A binder for the DUF6624 domain-containing protein from Puia sp. faces a chemically mixed site. Acidic side chains lie among aliphatic groups, an aromatic ring, arginines and exposed backbone, and each polar group that gives up water needs a new partner. We follow a 64-residue minibinder through single replacements, comparing each with the parent, the best design so far. All structures and binding outcomes here are computed, not measured.

Target: MKKAILLLLLLPAALLSKAQTPRSHPVMDSIMSQLAYVFKTDQQYRAPLESTIKKYGWNSPQVDSLEDLMSTQDSINLGVVTHIIDTYGWIGPDSIGPSGSTTLWIVIQHSDLGIQQKYLPLMRAAVRQGRAHASELAYLEDRVALEEGKKQLYGTQFRLDTTTNKYIVSPIEDEPNVDKRRAAVGLPSLEAYARENGITYRLPPPPPKSQPDSSSRGHPMH

Starting binder: MDEKKLKRLIREFPLMNDEERKEKLESKGVSSEYAEEAIEIYHENNPGGTEKILELLRRFYEEK

The two are predicted to dock like this:
Amino acid sequence: MKKAILLLLLLPAALLSKAQTPRSHPVMDSIMSQLAYVFKTDQQYRAPLESTIKKYGWNSPQVDSLEDLMSTQDSINLGVVTHIIDTYGWIGPDSIGPSGSTTLWIVIQHSDLGIQQKYLPLMRAAVRQGRAHASELAYLEDRVALEEGKKQLYGTQFRLDTTTNKYIVSPIEDEPNVDKRRAAVGLPSLEAYARENGITYRLPPPPPKSQPDSSSRGHPMH
Amino acid sequence: MDEKKLKRLIREFPLMNDEERKEKLESKGVSSEYAEEAIEIYHENNPGGTEKILELLRRFYEEK
């Protein structure tokens, strides 16, 4: 439970890049400083959410107050991040550092569907050009897919199962091949990822073949 | 109605069980009937359906 809420609301530690000092550039240094502040404020109201819910309940003034602070700060942070992206494009870690790069992603990850859909193609292009991490893009792809009513590709998102009151992995497209897709973007196996988060997950066996498979059929890898 | 707050509430559904979802919606003034319908939509959409739920809640607040 604790790690599952952390993954839905906070940056997973395994996705943090090693720090590296970029070359000095006054505009990029200013952007790096802005993004460091944005990262701090993105996390500061999310970090206490789980303990506040456990102590006071979802329907409490304390949770309401925290959610209001988080929503206000998310709106401010989104304005900063989208202005940077609209002006300079999706900037890579060589210019704004690994933490700055992660901050561009996490703010979009925490936004609503319309914003995520607008910037998703830009992040895809940035990954192809080596300016963003494929593992972080996988989280955004999954969030957008689920919000569109589709199954996720990488299994990065969890939900509380109402019948068992335990976290489970949200539905996955072509689930037997999920670990192949995860490996291609630098993510650990889904079973290992779930175990680290206290979630029981077992990869289903491949479906039995009912006919010879055509060599022209691909499986959904995007 | 503050649409940003409703969007956040709906995006928090994966962290809640159905009782918590219903209580949270009712605390914002949503009727029991509309809260139950919102939860049904959530489960029918793998689960998800944030925009469909938001459309439902817009109709509720516009009628009330």

## Trial 1: Pro14Asp

The predicted change in binding for Pro14Asp is a large decrease. The binder's Pro14, in helix 1, rests against target Arg159 and forms a backbone-to-backbone hydrogen bond with Leu160. The variant has no reliable pose, so its contacts cannot tell us why it fails in this parent.

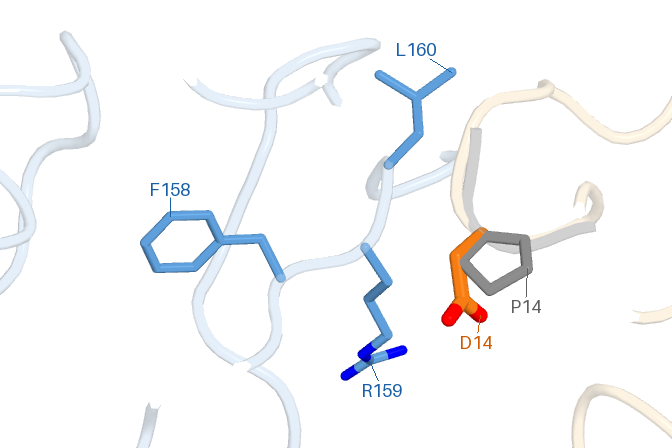
Pro14Asp on the parent's pose near target Phe158, Arg159 and Leu160, with the old side chain gray, the new one orange and target residues blue. In every panel, a dashed line is a polar contact in that particular model; the text counts only contacts that most of the models share.

## Trial 2: Lys24Arg

With Lys24Arg, the binder is predicted to hold the target more loosely. Lys24, in helix 2, hydrogen-bonds to the backbone of target Trp58 and forms salt bridges with Asp64 and Glu67. Arginine lies against Trp58 but keeps only the Glu67 bridge. Its broad, flat guanidinium probably cannot serve three partners as lysine's compact ammonium does.

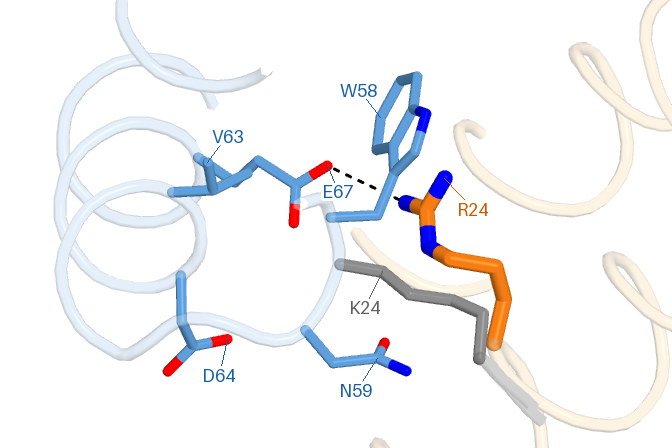
Lys24Arg beside target Trp58, Asp64 and Glu67.

## Trial 3: Pro14Glu

Modelling Pro14Glu gives severely impaired binding. Glutamate could in principle pair with target Arg159, where proline sits, but no dependable pose emerges. A nearby opposite charge does not guarantee a salt bridge.

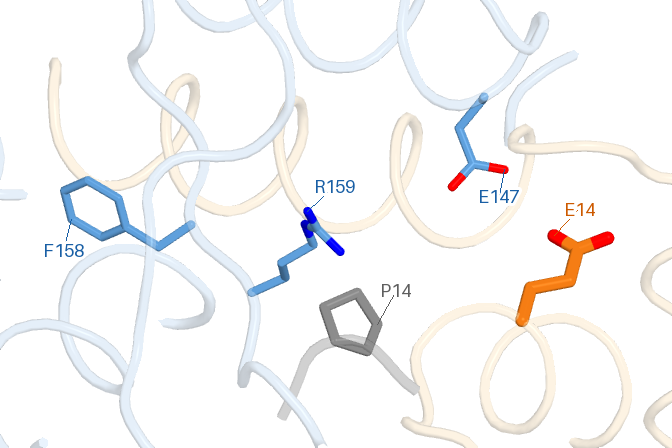
Pro14Glu on the parent's pose, near target Glu147, Phe158 and Arg159.

## Trial 4: Glu20Lys

For the Glu20Lys variant, predicted affinity declines. Both side chains lean on target Trp58 from helix 2, so the local contact survives the charge reversal. Elsewhere, binder Glu12 and Leu15 leave Trp58, and Pro14 leaves Arg159. The cost may lie in this wider rearrangement.

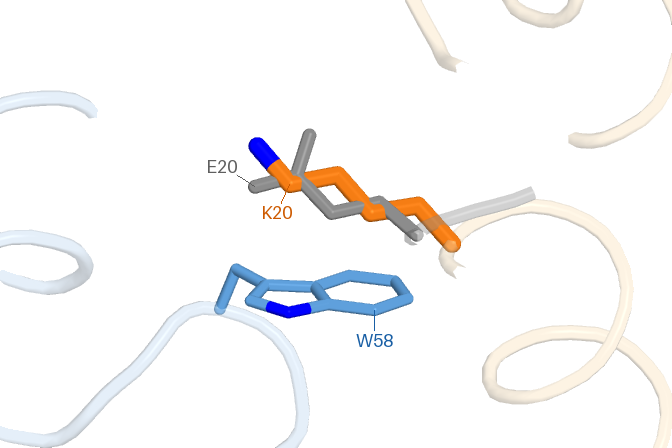
Glu20Lys beside target Trp58.

## Trial 5: Asp18Ile

The computed effect of Asp18Ile is a steep drop in binding. Asp18 only grazes target Thr162, and the variant has no credible pose, leaving the loss unexplained by contacts. Aspartate often stabilizes the start of a helix, so its role in helix 2 may be structural.

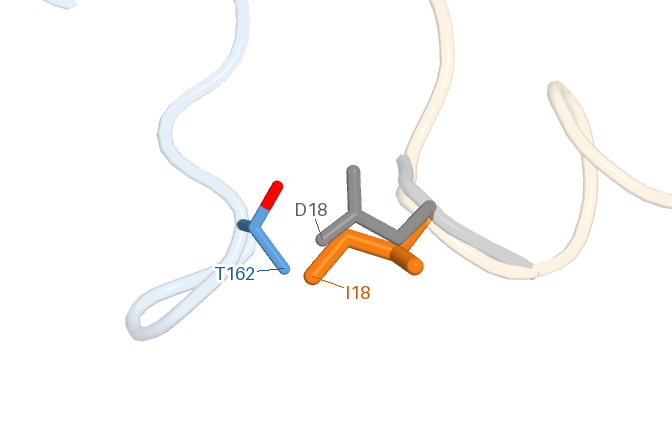
Asp18Ile on the parent's pose, near target Thr162.

## Trial 6: Pro14Ser

Pro14Ser is expected to make the binder grip far more loosely. Once again, no trustworthy pose replaces proline's contacts with target Arg159 and Leu160. Serine is small and neutral, so charge alone cannot explain the losses here. This particular parent may depend on proline's backbone restraint.

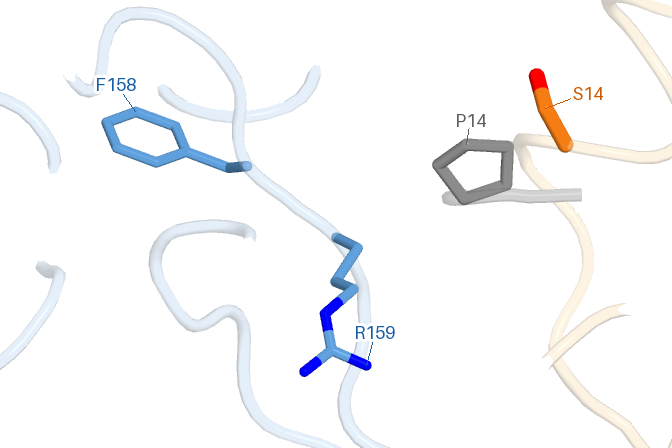
Pro14Ser on the parent's pose, near target Phe158 and Arg159.

## Trial 7: Lys5Asn

The model returns greatly impaired binding for Lys5Asn. Lys5, in helix 1, forms a salt bridge with target Asp68. Asparagine hydrogen-bonds to Asp68 and Ser71 instead, while the binder shifts and loses contacts with Trp58, Gly149 and Arg159. A short, neutral amide seems a poor substitute for lysine's reach and charge.

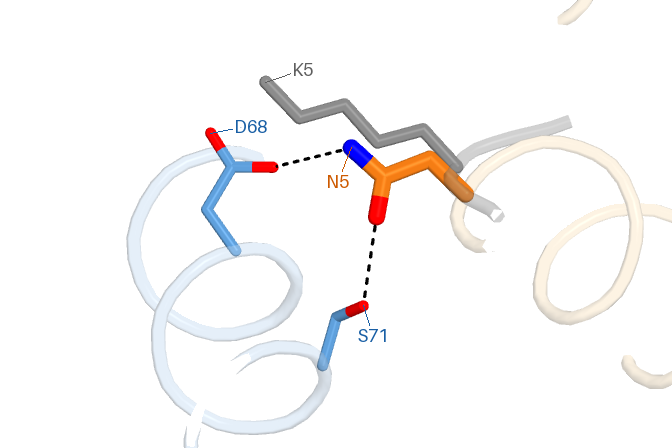
Lys5Asn beside target Asp68 and Ser71.

## Trial 8: Glu20Phe

For Glu20Phe, the computed affinity falls. One might expect phenylalanine to stack on target Trp58, but it gives up glutamate's contact with that ring and merely brushes Met1. The pose shifts, and binder Pro14 leaves Arg159. A new salt bridge from binder Arg11 to Glu147 apparently does not compensate.

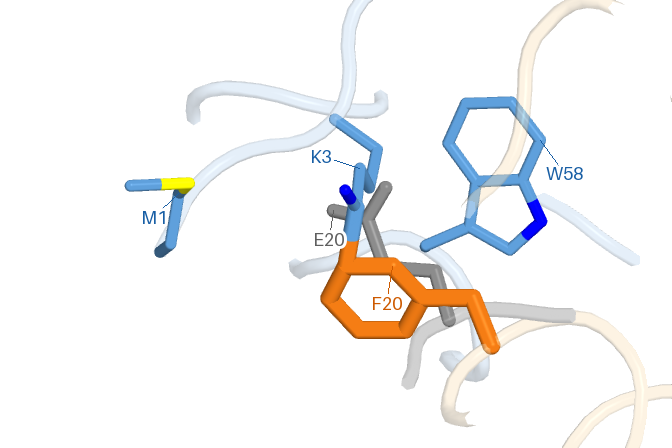
Glu20Phe with target Met1, Lys3 and Trp58.

## Trial 9: Asn46Gly

The predicted change in binding for Asn46Gly is an increase, and this variant becomes the parent. Asn46, in the loop before helix 4, hydrogen-bonds to the backbone of target Gly149, whereas glycine makes no lasting contact. The binder resettles, with its Arg11 bonding to the Ser111 backbone and its Lys24 lying against Trp58.

Glycine's flexibility may allow a better overall fit. The contacts are not decisive, however: the Arg11 bond, and the departure of binder Glu12 and Leu15 from Trp58, also occur in weaker variants.

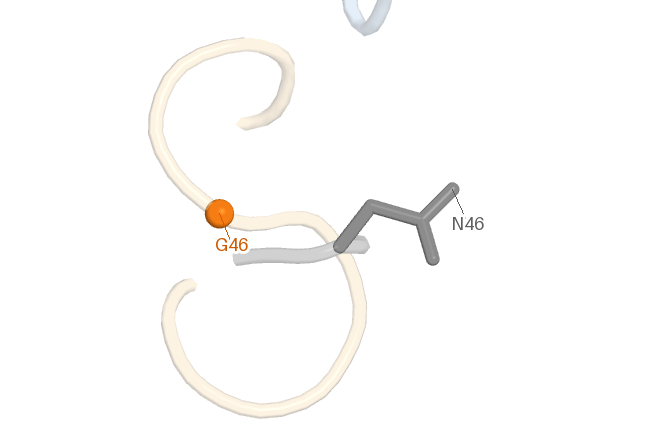
Asn46Gly, with the old binder laid onto the new pose and no target residue close enough to draw.

## Trial 10: Asn17Glu

With Asn17Glu, the binder is predicted to attach much more loosely. Asn17, in the loop between helices 1 and 2, lightly touches target Leu160 and Thr162. The variant has no convincing pose. Repulsion from target Asp161 is conceivable, but no contact demonstrates it.

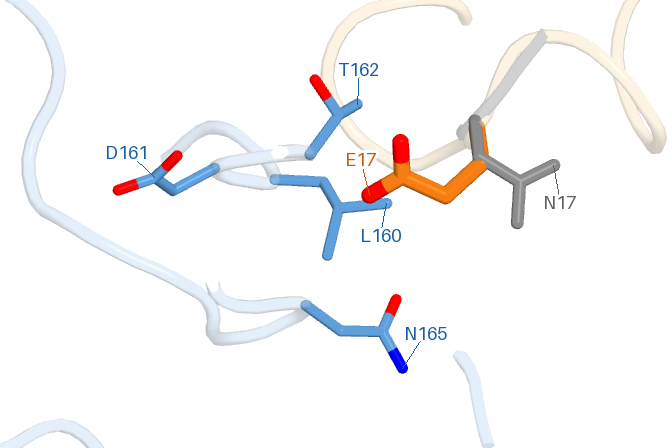
Asn17Glu on the parent's pose, near target Leu160, Asp161, Thr162 and Asn165.

## Trial 11: Glu23Asp

Modelling Glu23Asp gives essentially unaltered binding, and the parent stays. Glu23, in helix 2, skims target Trp58 and Asn59, while aspartate skims only Asn59. Shortening a peripheral side chain while keeping its charge appears to cost little.

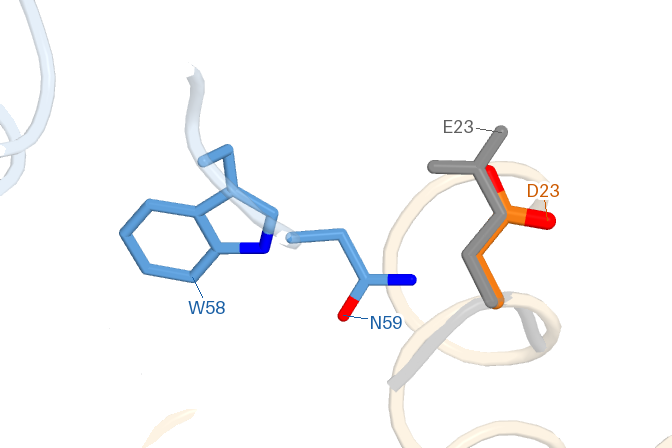
Glu23Asp beside target Trp58 and Asn59.

## Trial 12: Gly48Gln

For the Gly48Gln variant, predicted affinity declines sharply. Gly48, in helix 4, makes glancing contact with target Leu146, Glu147 and Gly149. Glutamine presses against Glu148 and Gly149 and hydrogen-bonds to the Glu148 backbone, but binder Pro47 loses its hold on Leu146. The added bulk probably prevents a close approach.

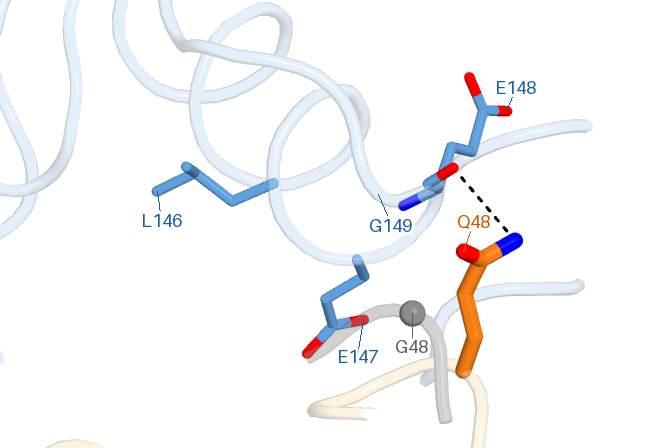
Gly48Gln beside target Leu146, Glu147, Glu148 and Gly149.

## Trial 13: Arg8Gln

The computed effect of Arg8Gln is a large decrease in binding. Arg8, in helix 1, lies along target Met70 and forms a salt bridge with Asp74, despite sitting near Arg46. The glutamine variant has no reliable pose. Lost length and charge plausibly outweigh any relief from repulsion.

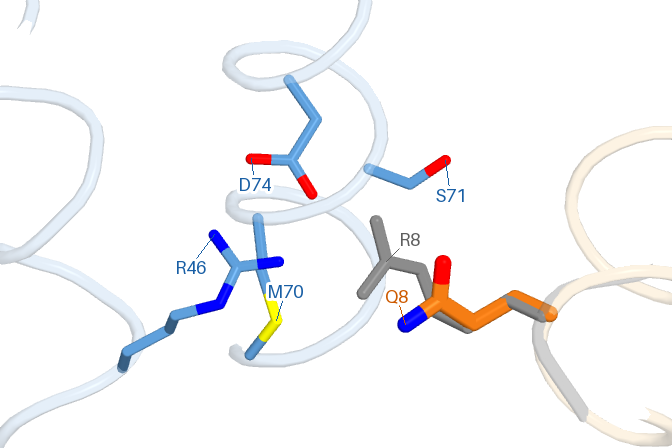
Arg8Gln on the parent's pose, near target Arg46, Met70, Ser71 and Asp74.

## Trial 14: Pro14Asp

On the parent carrying Gly46, Pro14Asp is predicted to bind the target more tightly, and it is carried forward. Aspartate keeps proline's contact with target Arg159 and the backbone bond to Leu160, without forming a salt bridge. Binder Glu12 returns to Trp58 and Leu15 settles against Ile5 and Leu8, although Arg11 and Lys24 each lose a packing contact.

The gain may come from better seating of helix 1. The same replacement is strongly unfavorable in trial 1, and the two parents differ only at position 46, so its predicted effect depends on that background.

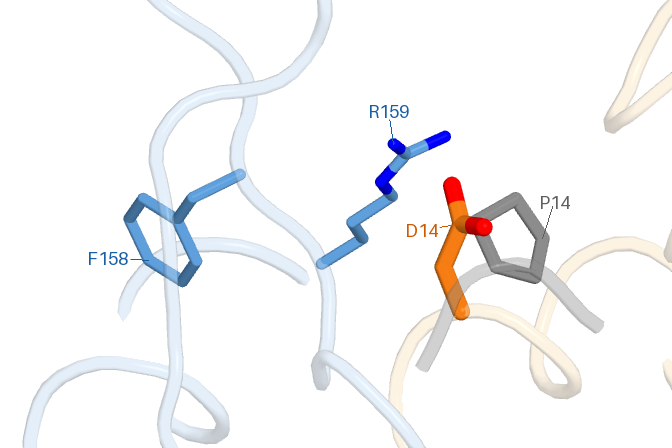
Pro14Asp beside target Phe158 and Arg159.

## Trial 15: Lys4Gly

The model returns roughly unchanged binding for Lys4Gly, which is not kept. Lys4, in helix 1, hydrogen-bonds to target Ser75 in the starting design but hardly reaches it in this parent. Glycine makes no persistent contact, and there seems to be little to lose.

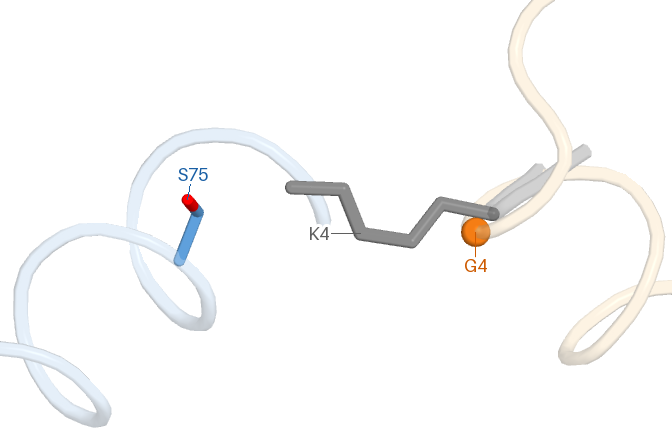
Lys4Gly near target Ser75.

## Trial 16: Lys24Leu

For Lys24Leu, the computed affinity weakens. Leucine can form neither the hydrogen bond to the target's Trp58 backbone nor the salt bridges to Asp64 and Glu67, and it only grazes Trp58 and Asn59. Binder Lys5 and Arg8 pick up those two acids, apparently without repaying the loss. As in trial 2, lysine's three-way contact seems hard to replace.

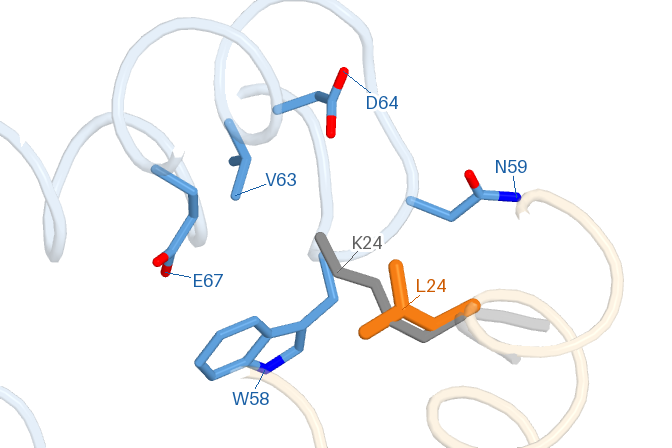
Lys24Leu with target Trp58, Asn59, Asp64 and Glu67.

## Trial 17: Asn17Gln

The predicted change in binding for Asn17Gln is negligible, so the parent stays. Asn17 is in faint contact with target Leu160, Thr162 and Asn165. Glutamine nestles against the first two and hydrogen-bonds to Asn165 and the Thr162 backbone. Meanwhile binder Arg11 loses its packing on Arg143 and Leu15 leaves Leu8, perhaps cancelling the gain. Glutamine's tolerance hints that glutamate's problem is charge, though the parents differ.

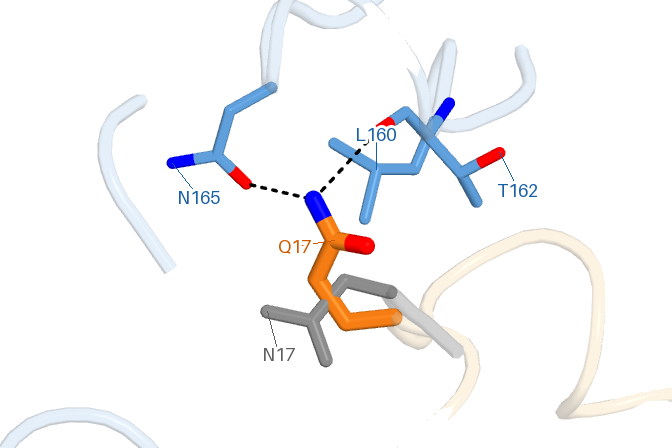
Asn17Gln beside target Leu160, Thr162 and Asn165.

## What the target asks of a binder

The best design carries Asn46Gly and Pro14Asp. It has a confidently modelled interface and is predicted to bind far better than the starting design.

Final binder: MDEKKLKRLIREFDLMNDEERKEKLESKGVSSEYAEEAIEIYHENGPGGTEKILELLRRFYEEK

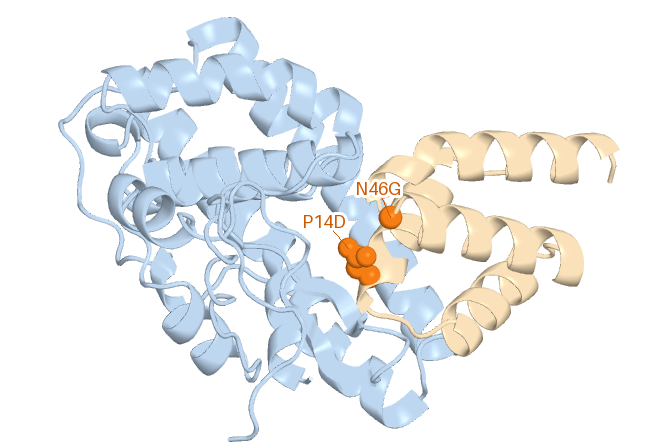
The final complex, with the target pale blue, the binder pale orange and the side chains that differ from the start as orange spheres.

The predictions favor long, positive side chains along the target's acidic helix: Lys5 for Asp68, Lys24 for Asp64, Glu67 and the Trp58 backbone, and Arg8, which ends up against Met70 and Ser71. Binder Lys7, Arg11 and Lys28 add salt bridges to Asp112, Glu147 and Asp64, respectively, though no trial tests them.

Target Trp58 is surrounded by binder Glu12, Leu15, Met16 and Glu20, with Leu15 also reaching Ile5 and Leu8. Glutamate is favored over lysine or phenylalanine at position 20. Position 14 supplies a backbone bond to target Leu160, with proline preferred in the starting design and aspartate once Gly46 is present. Glycine is favored at 46 and at 48, whose backbone bonds to target Leu146 in the final design.

Positions 4 and 23 tolerate the smaller residues tried, and position 17 accepts either amide. The predictions argue against neutral residues at 5, 8 and 24, arginine at 24, bulk at 48, glutamate at 17 and isoleucine at 18. An added hydrogen bond need not improve predicted binding, so judge each replacement by how the whole binder sits.